# Minibinder edits against a bacterial PTS subunit IIA

The target is subunit IIA of a bacterial phosphotransferase system (PTS) sugar transporter.

Target sequence: MRISDILNESRTFFDVPGKNKQELIVNIVERAAKASNEIKNVKKFTQEVLEREALGSTGIGDEVAIPHARTENVNQLLMAFARAKEPIDFEAEDGLPVRLIFLMGVPIKELKSYLNILAKLSRVIKIQKVRDVLSQTNNPKEVIEIIKLAEDGLIT

The site centres on a target helix that presents hydrophobic L111, L115, L118 and A119, bordered by K112, N116, S122, R123 and K126. It extends to target R52, L55, T58, I60, R70 and E93 nearby.

Starting binder, 64 residues: MVTAEELVQMHIDGEIDAKETFRRALKRGSYDTGFYVEFLETIEEKGLFNEIADQADEVFKEMQ

Backbone model:
């Protein structure tokens, strides 16, 4: 399974507002829910993502976070990309604020697929060119394109 | 405290099996997403992803 199989142009959002990570997560989930019918109960899914974040930061360094939840409230593995309007403190271990967010909704039965995608995503975002494009673009096609190139080993 | 690479090396060395390896990674990853990401990267890089990740459903069921 490729990242580009579960992330598409309709679930890419730029300059999403939020004063803190909780507000930012709420605003990202709202946009994802409007762009997709995959989220069954938006309020409950939002609460589940916030509860997971409260257990321990999903900031993984290099200004990236992966807020997510294992849930019955999504129909299939869901990913949305968002760039925050302002860098937000996610309590990441590297001490850097987060600007690049990959929201994930994980059906209980899709755990292996989720682990596979998470491993691939972590490798892709370590590529500086990928983070540069994601930080600067306003074109959803460029988001999908740079990720595909990284997945194919065509940029390092 | 062990690193993600050390945990994977314990499995490679035969000290713990794939199921126990994933259980420890999941326990640590429940509060340390960075560790969990590094663990997943390491098992993929070493060609162990399917071996270890195939344990996931059973481990999650046992840790409920």
């Amino acid at each position: 399974m490729r990242i580009s199989d579960i992330l598409n142009e309709s679930r890419t959002f730029f300059d999403v507002p939020g004063k803190n990570k909780q507000e930012l997560i709420v605003n990202i989930v709202e946009r994802a829910a409007k762009a997709s019918n995959e989220i069954k109960n938006v309020k409950k899914f939002t609460q589940e993502v916030l509860e997971r974040e409260a257990l321990g930061s999903t900031g993984i360094g290099d200004e990236v976070a992966i807020p997510h939840a294992r849930t019955e409230n999504v129909n299939q593995l869901l990913m949305a990309f968002a760039r925050a309007k302002e860098p937000i403190d996610f309590e990441a271990e590297d001490g850097l604020p987060v600007r690049l967010i990959f929201l994930m909704g994980v059906p209980i039965k899709e755990l292996k697929s989720y682990l596979n995608i998470l491993a691939k995503l972590s490798r892709v975002i370590k590529i500086q060119k990928v983070r540069d494009v994601l930080s600067q673009t306003n074109n959803p096609k460029e988001v999908i394109e740079i990720i595909k190139l990284a997945e194919d080993g065509l940029i390092t | 405290m062990v690193t993600a690479e050390e945990l994977v090396q314990m499995h490679i060395d035969g000290e713990i099996d794939a199921k126990e390896t994933f259980r420890r990674a999941l326990k640590r990853g429940s509060y340390d997403t960075g560790f969990y990401v590094e663990f997943l990267e390491t098992i993929e890089e070493k060609g162990l992803f399917n071996e270890i990740a195939d344990q996931a459903d059973e481990v999650f069921k046992e840790m409920q």

The binder meets the site mainly through its helices 3 and 4. Each candidate is built on the best design so far and compared with it. All structures and binding effects here are computed predictions, not experimental measurements.

## E45L

In the E45L variant, predicted recognition of the target is poorer than in the starting design. Binder E45, in helix 3, only grazes target R123, yet the candidate has no reliably modelled complex. So faint a contact does not explain the loss, and the edit is dropped.

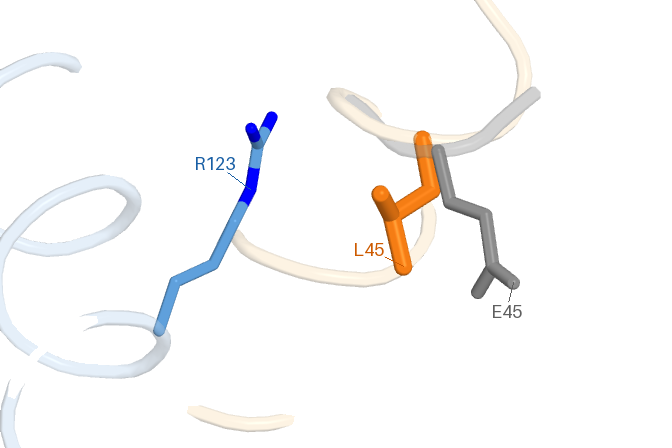
Binder edit E45L beside target R123, with the old side chain gray, the new one orange and target residues blue. In every panel, a dashed line is a polar contact in that particular model; a bond that most other predictions lack is treated as absent in the text.

## L40M

The L40M variant looks like a worse binder in the predictions. Binder L40, in helix 3, rests against target L115, L118 and A119. Methionine is also hydrophobic, but its flexible, unbranched chain may fit this patch less snugly. The candidate cannot be placed with confidence, and leucine stays.

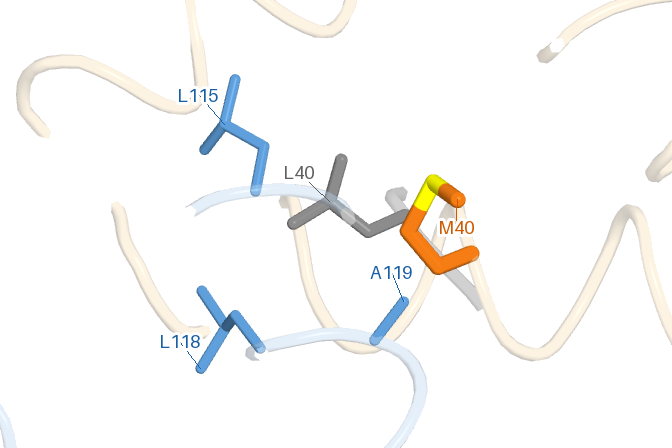
Binder edit L40M with target L115, L118 and A119.

## F60Y

With F60Y, predicted target binding is roughly preserved. Both rings, on binder helix 4, lie against target R70 and L111, so the added hydroxyl seems to offer little. Elsewhere, the backbone of binder G29 gains a hydrogen bond to target R52, while binder E41 loses its packing against target K126. The edit is not carried forward.

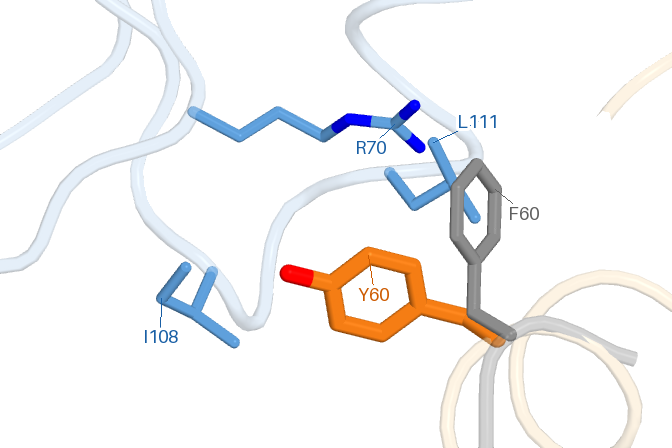
Binder edit F60Y with target R70, I108 and L111.

## L40F

L40F is predicted to be unfavorable for binding. An aromatic ring may be too bulky for the space that leucine fills against target L115, L118 and A119, although there is no dependable structure to confirm this. Leucine is retained.

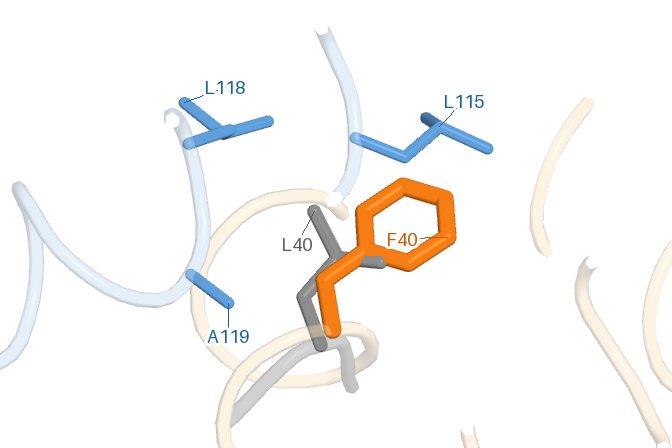
Binder edit L40F with target L115, L118 and A119.

## E44V

In the E44V variant, computed recognition is about equal to that of the best design so far. Binder E44, in helix 3, forms a salt bridge with target R123, whereas valine just brushes target A119. Binder V37 also loses contact with target S122. The salt bridge appears dispensable here, but the edit brings no clear gain and is set aside.

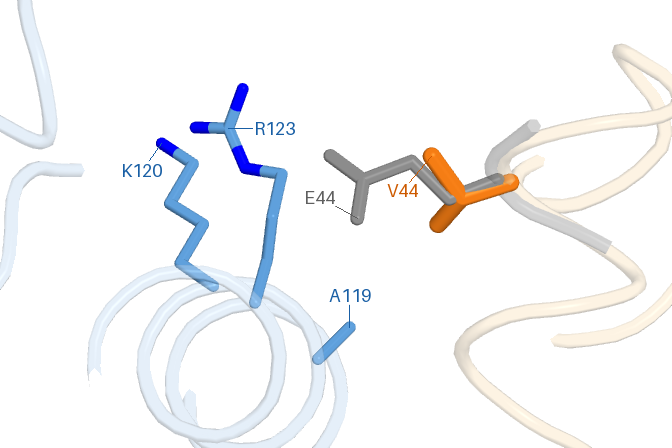
Binder edit E44V with target A119, K120 and R123.

## F49T

The F49T variant is modelled as a worse binder. Binder F49, in helix 4, covers target L115 and N116, a surface that small, polar threonine probably cannot span. The candidate's placement is uncertain, and phenylalanine stays.

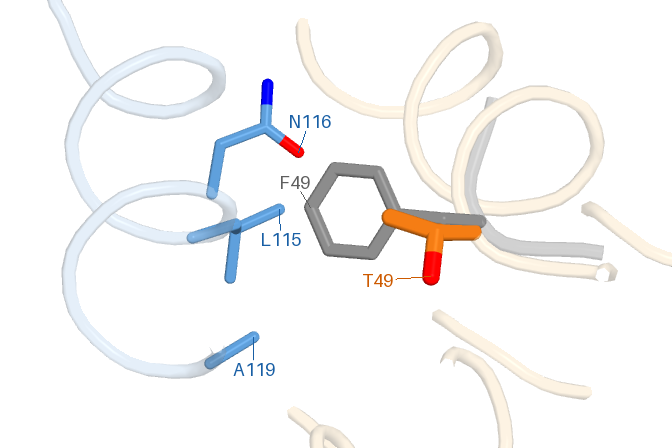
Binder edit F49T with target L115, N116 and A119.

## V37R

With V37R, expected target binding is diminished. Binder V37, in helix 3, sits among target I60, L118 and S122. Arginine would put a long, charged chain into this largely nonpolar spot, which may be why no convincing complex emerges. The edit is dropped.

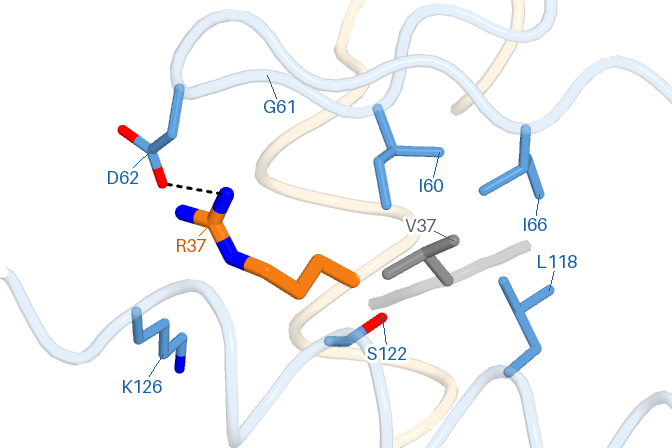
Binder edit V37R with nearby target residues, including I60, L118 and S122.

## A56I

A56I is computed to be unfavorable for binding. Binder A56, in helix 4, lightly touches target L111 and L115. The gap may be too narrow for branched isoleucine, though the candidate's own contacts cannot be assigned reliably. Alanine remains.

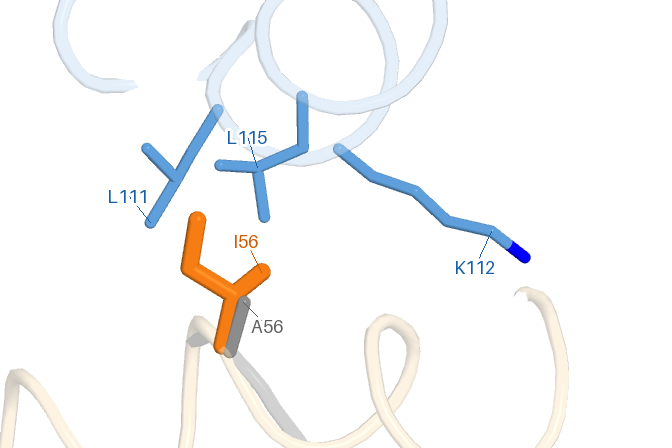
Binder edit A56I, laid onto the earlier design's pose, with target L111, K112 and L115.

## D54A

In the D54A variant, predicted recognition is poorer than in the best design so far. Binder D54, in helix 4, forms a salt bridge with target K112. Alanine cannot supply that charge, a plausible reason why the binding mode becomes uncertain. Aspartate is kept.

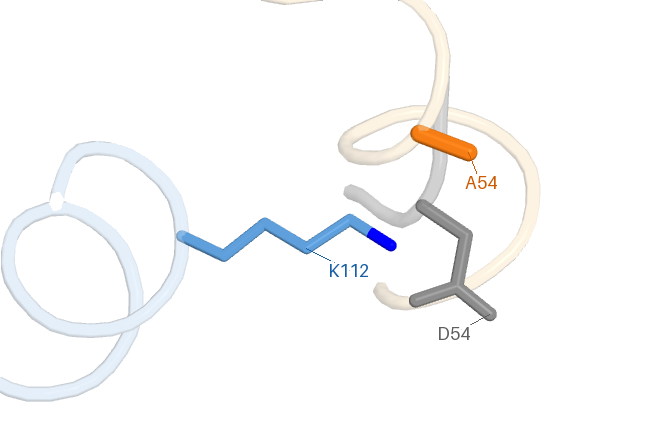
Binder edit D54A with target K112.

## L40M, E41R and E44H

The variant combining L40M, E41R and E44H looks like a worse binder in the predictions. Binder E41, in helix 3, hydrogen-bonds to target S122 and pairs with target K126, while binder E44 pairs with target R123. Removing both acids and adding a positive charge probably suits this basic edge poorly. However, L40M is already unfavorable alone and no trustworthy complex results, so the blame cannot be divided. None of the edits is kept.

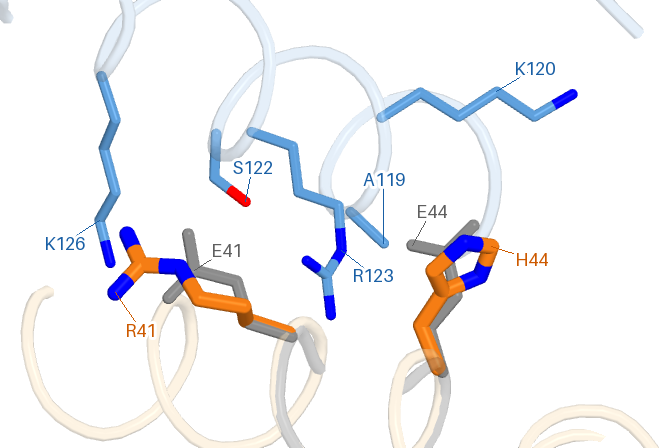
Binder edits E41R and E44H, laid onto the earlier design's pose, near target S122, R123 and K126.

## F22I

With F22I, predicted target binding is greatly enhanced. Binder F22, in helix 2, presses against target L115, which isoleucine hardly reaches. New contacts appear further along that helix: binder L26 meets target L111, binder Y31 meets target L55, and the backbone of binder S30 hydrogen-bonds to target R52. Binder E41 loses its packing against target K126.

The smaller side chain may let helix 2 settle against the target, trading one local contact for a broader fit. F22I is carried forward.

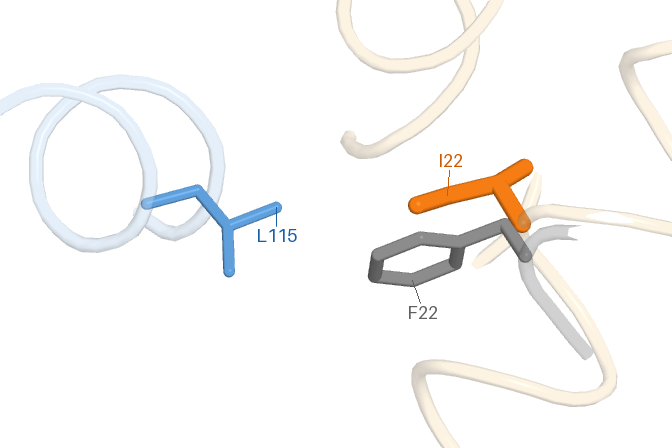
Binder edit F22I with target L115.

## L40F on the F22I background

L40F is predicted to be strongly unfavorable for binding on this background. Phenylalanine keeps leucine's contact with target L115 but loses target L118 and A119, and binder T33 parts from target I66. As with methionine, the result suggests that shape matters here as well as hydrophobicity. Leucine stays.

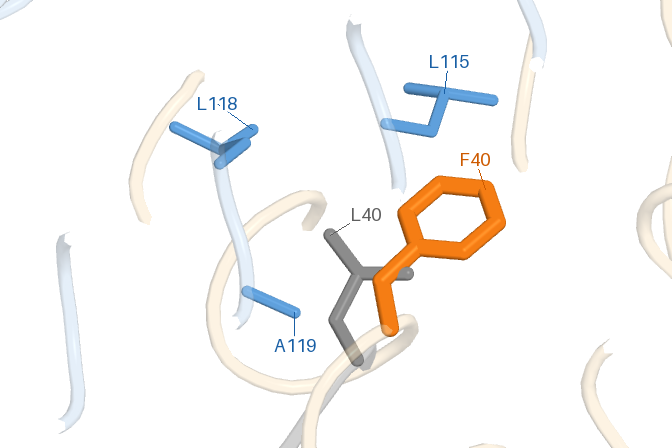
Binder edit L40F with target L115, L118 and A119.

## D54H

In the D54H variant, modelled recognition is far poorer than in the best design so far. The salt bridge to target K112 gives way to a glancing contact. Histidine, like alanine, has no negative charge, so both results point to the value of an acid here. The edit is dropped.

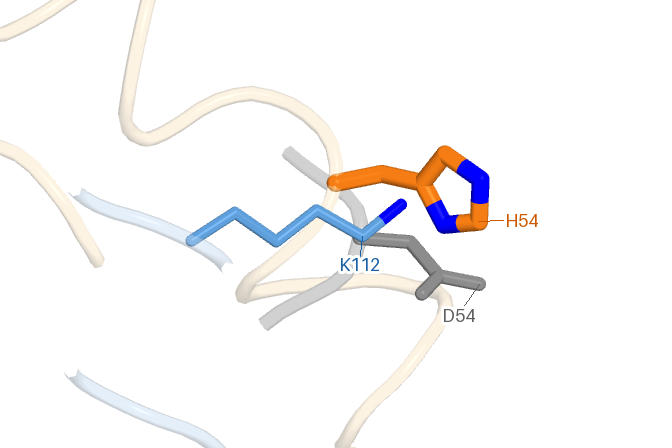
Binder edit D54H with target K112.

## F60N

The F60N variant is predicted to be a better binder than the best design so far. Phenylalanine simply leans on target R70 and L111. Asparagine keeps the L111 contact and forms hydrogen bonds to target R70 and the backbone of target I108. Binder A56 also shifts its contact from target L111 to K112. A short amide apparently satisfies polar groups that neither phenylalanine nor tyrosine engages in this way. F60N is kept alongside F22I.

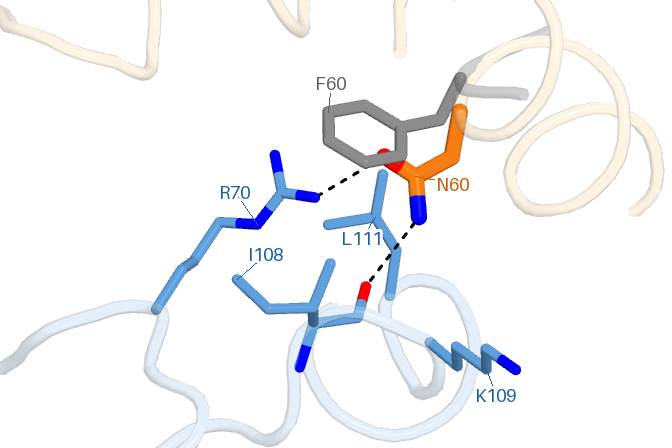
Binder edit F60N with target R70, I108, K109 and L111.

## Y36L

With Y36L, computed target binding is greatly enhanced. Binder Y36, in helix 3, contacts target Y114, L115 and L118, while leucine contacts only L115 and L118. The contacts alone do not explain the gain. Leucine may nest more easily between the target's leucines, with no hydroxyl to accommodate. Y36L is carried forward.

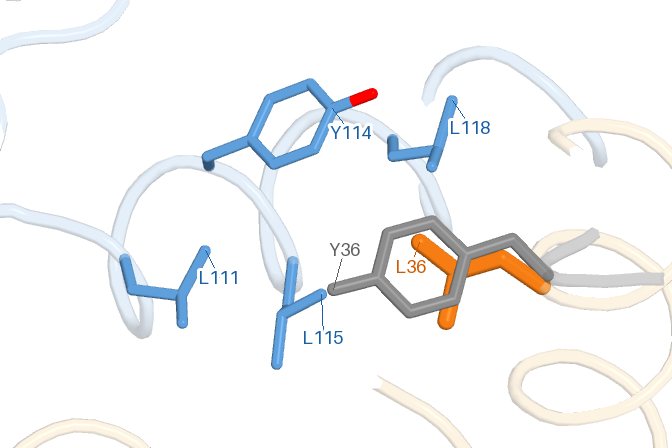
Binder edit Y36L with target L111, Y114, L115 and L118.

## I22L, E38R and A53V

Together, I22L, E38R and A53V are predicted to be favorable for binding. In binder helix 3, E38R turns a like-charge encounter with target E93 into a salt bridge. In helix 4, A53 only skims target K112, whereas V53 packs against target L115. Binder L22, like I22, has marginal contact with target L115. Elsewhere, binder A56 regains target L111, and binder D57 loses its hydrogen bonds to the backbone of target L111 and K112.

Better charge pairing and added packing are both plausible causes, but no candidate separates them. All three edits are kept.

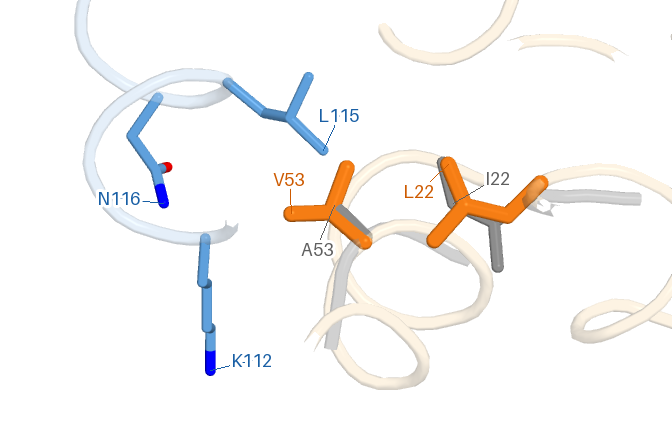
Binder edits A53V and I22L with target K112, L115 and N116.

## E41D

In the E41D variant, expected recognition is about equal to that of the best design so far. Aspartate retains both the hydrogen bond to target S122 and the salt bridge to target K126, suggesting that either length of acid serves. The edit is not adopted.

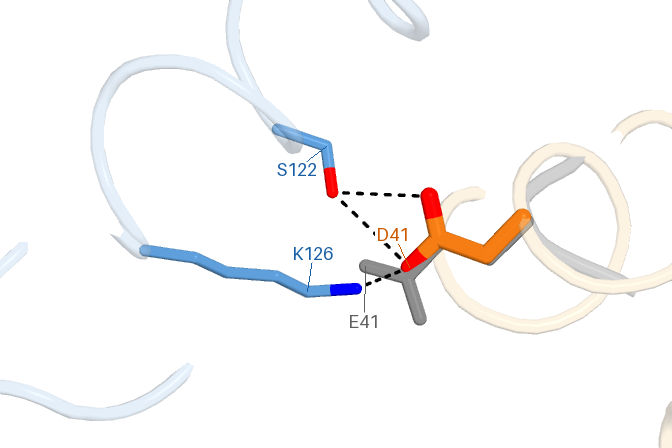
Binder edit E41D with target S122 and K126.

## The combined edits

The best design overall carries F22L (by way of F22I), Y36L, E38R, A53V and F60N. It is predicted to bind far better than the starting design, and its interface is modelled with confidence.

Final sequence: MVTAEELVQMHIDGEIDAKETLRRALKRGSYDTGFLVRFLETIEEKGLFNEIVDQADEVNKEMQ

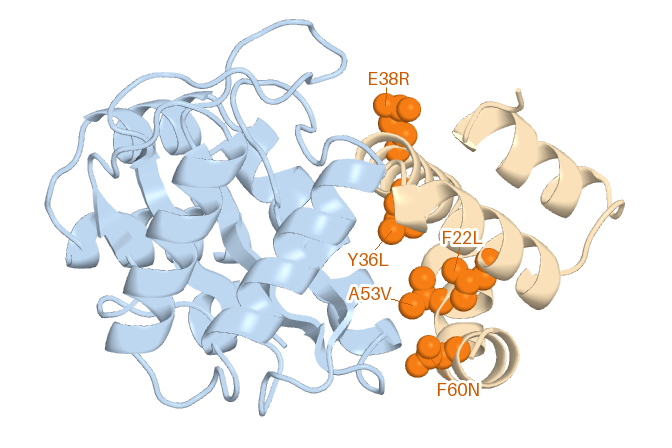
The whole final complex, with the target pale blue, the binder pale orange and side chains that differ from the start as orange spheres.

## What this target wants from a binder

The predictions favor moderately sized aliphatic side chains against target L115, L118 and A119: leucine at binder positions 36 and 40, and valine at 37. At binder position 22 they prefer isoleucine to phenylalanine, apparently because helix 2 can then reach target R52, L55 and L111. Leucine at 22 and valine at 53 are supported only as part of a combined edit. The preferred size depends on the position, since binder 49 does better with phenylalanine than threonine, and 56 with alanine than isoleucine.

Around this core, the predictions favor complementary polar groups, most clearly aspartate at binder 54 for target K112 and asparagine at binder 60 for target R70 and the I108 backbone. Either acid at binder 41 suits target S122 and K126. Arginine at binder 38 pairs with target E93, though it is untested alone, and the salt bridge from binder 44 appears optional.

On the binder, the predictions argue against methionine or phenylalanine at 40, arginine at 37, leucine at 45, and removing the negative charge at 54.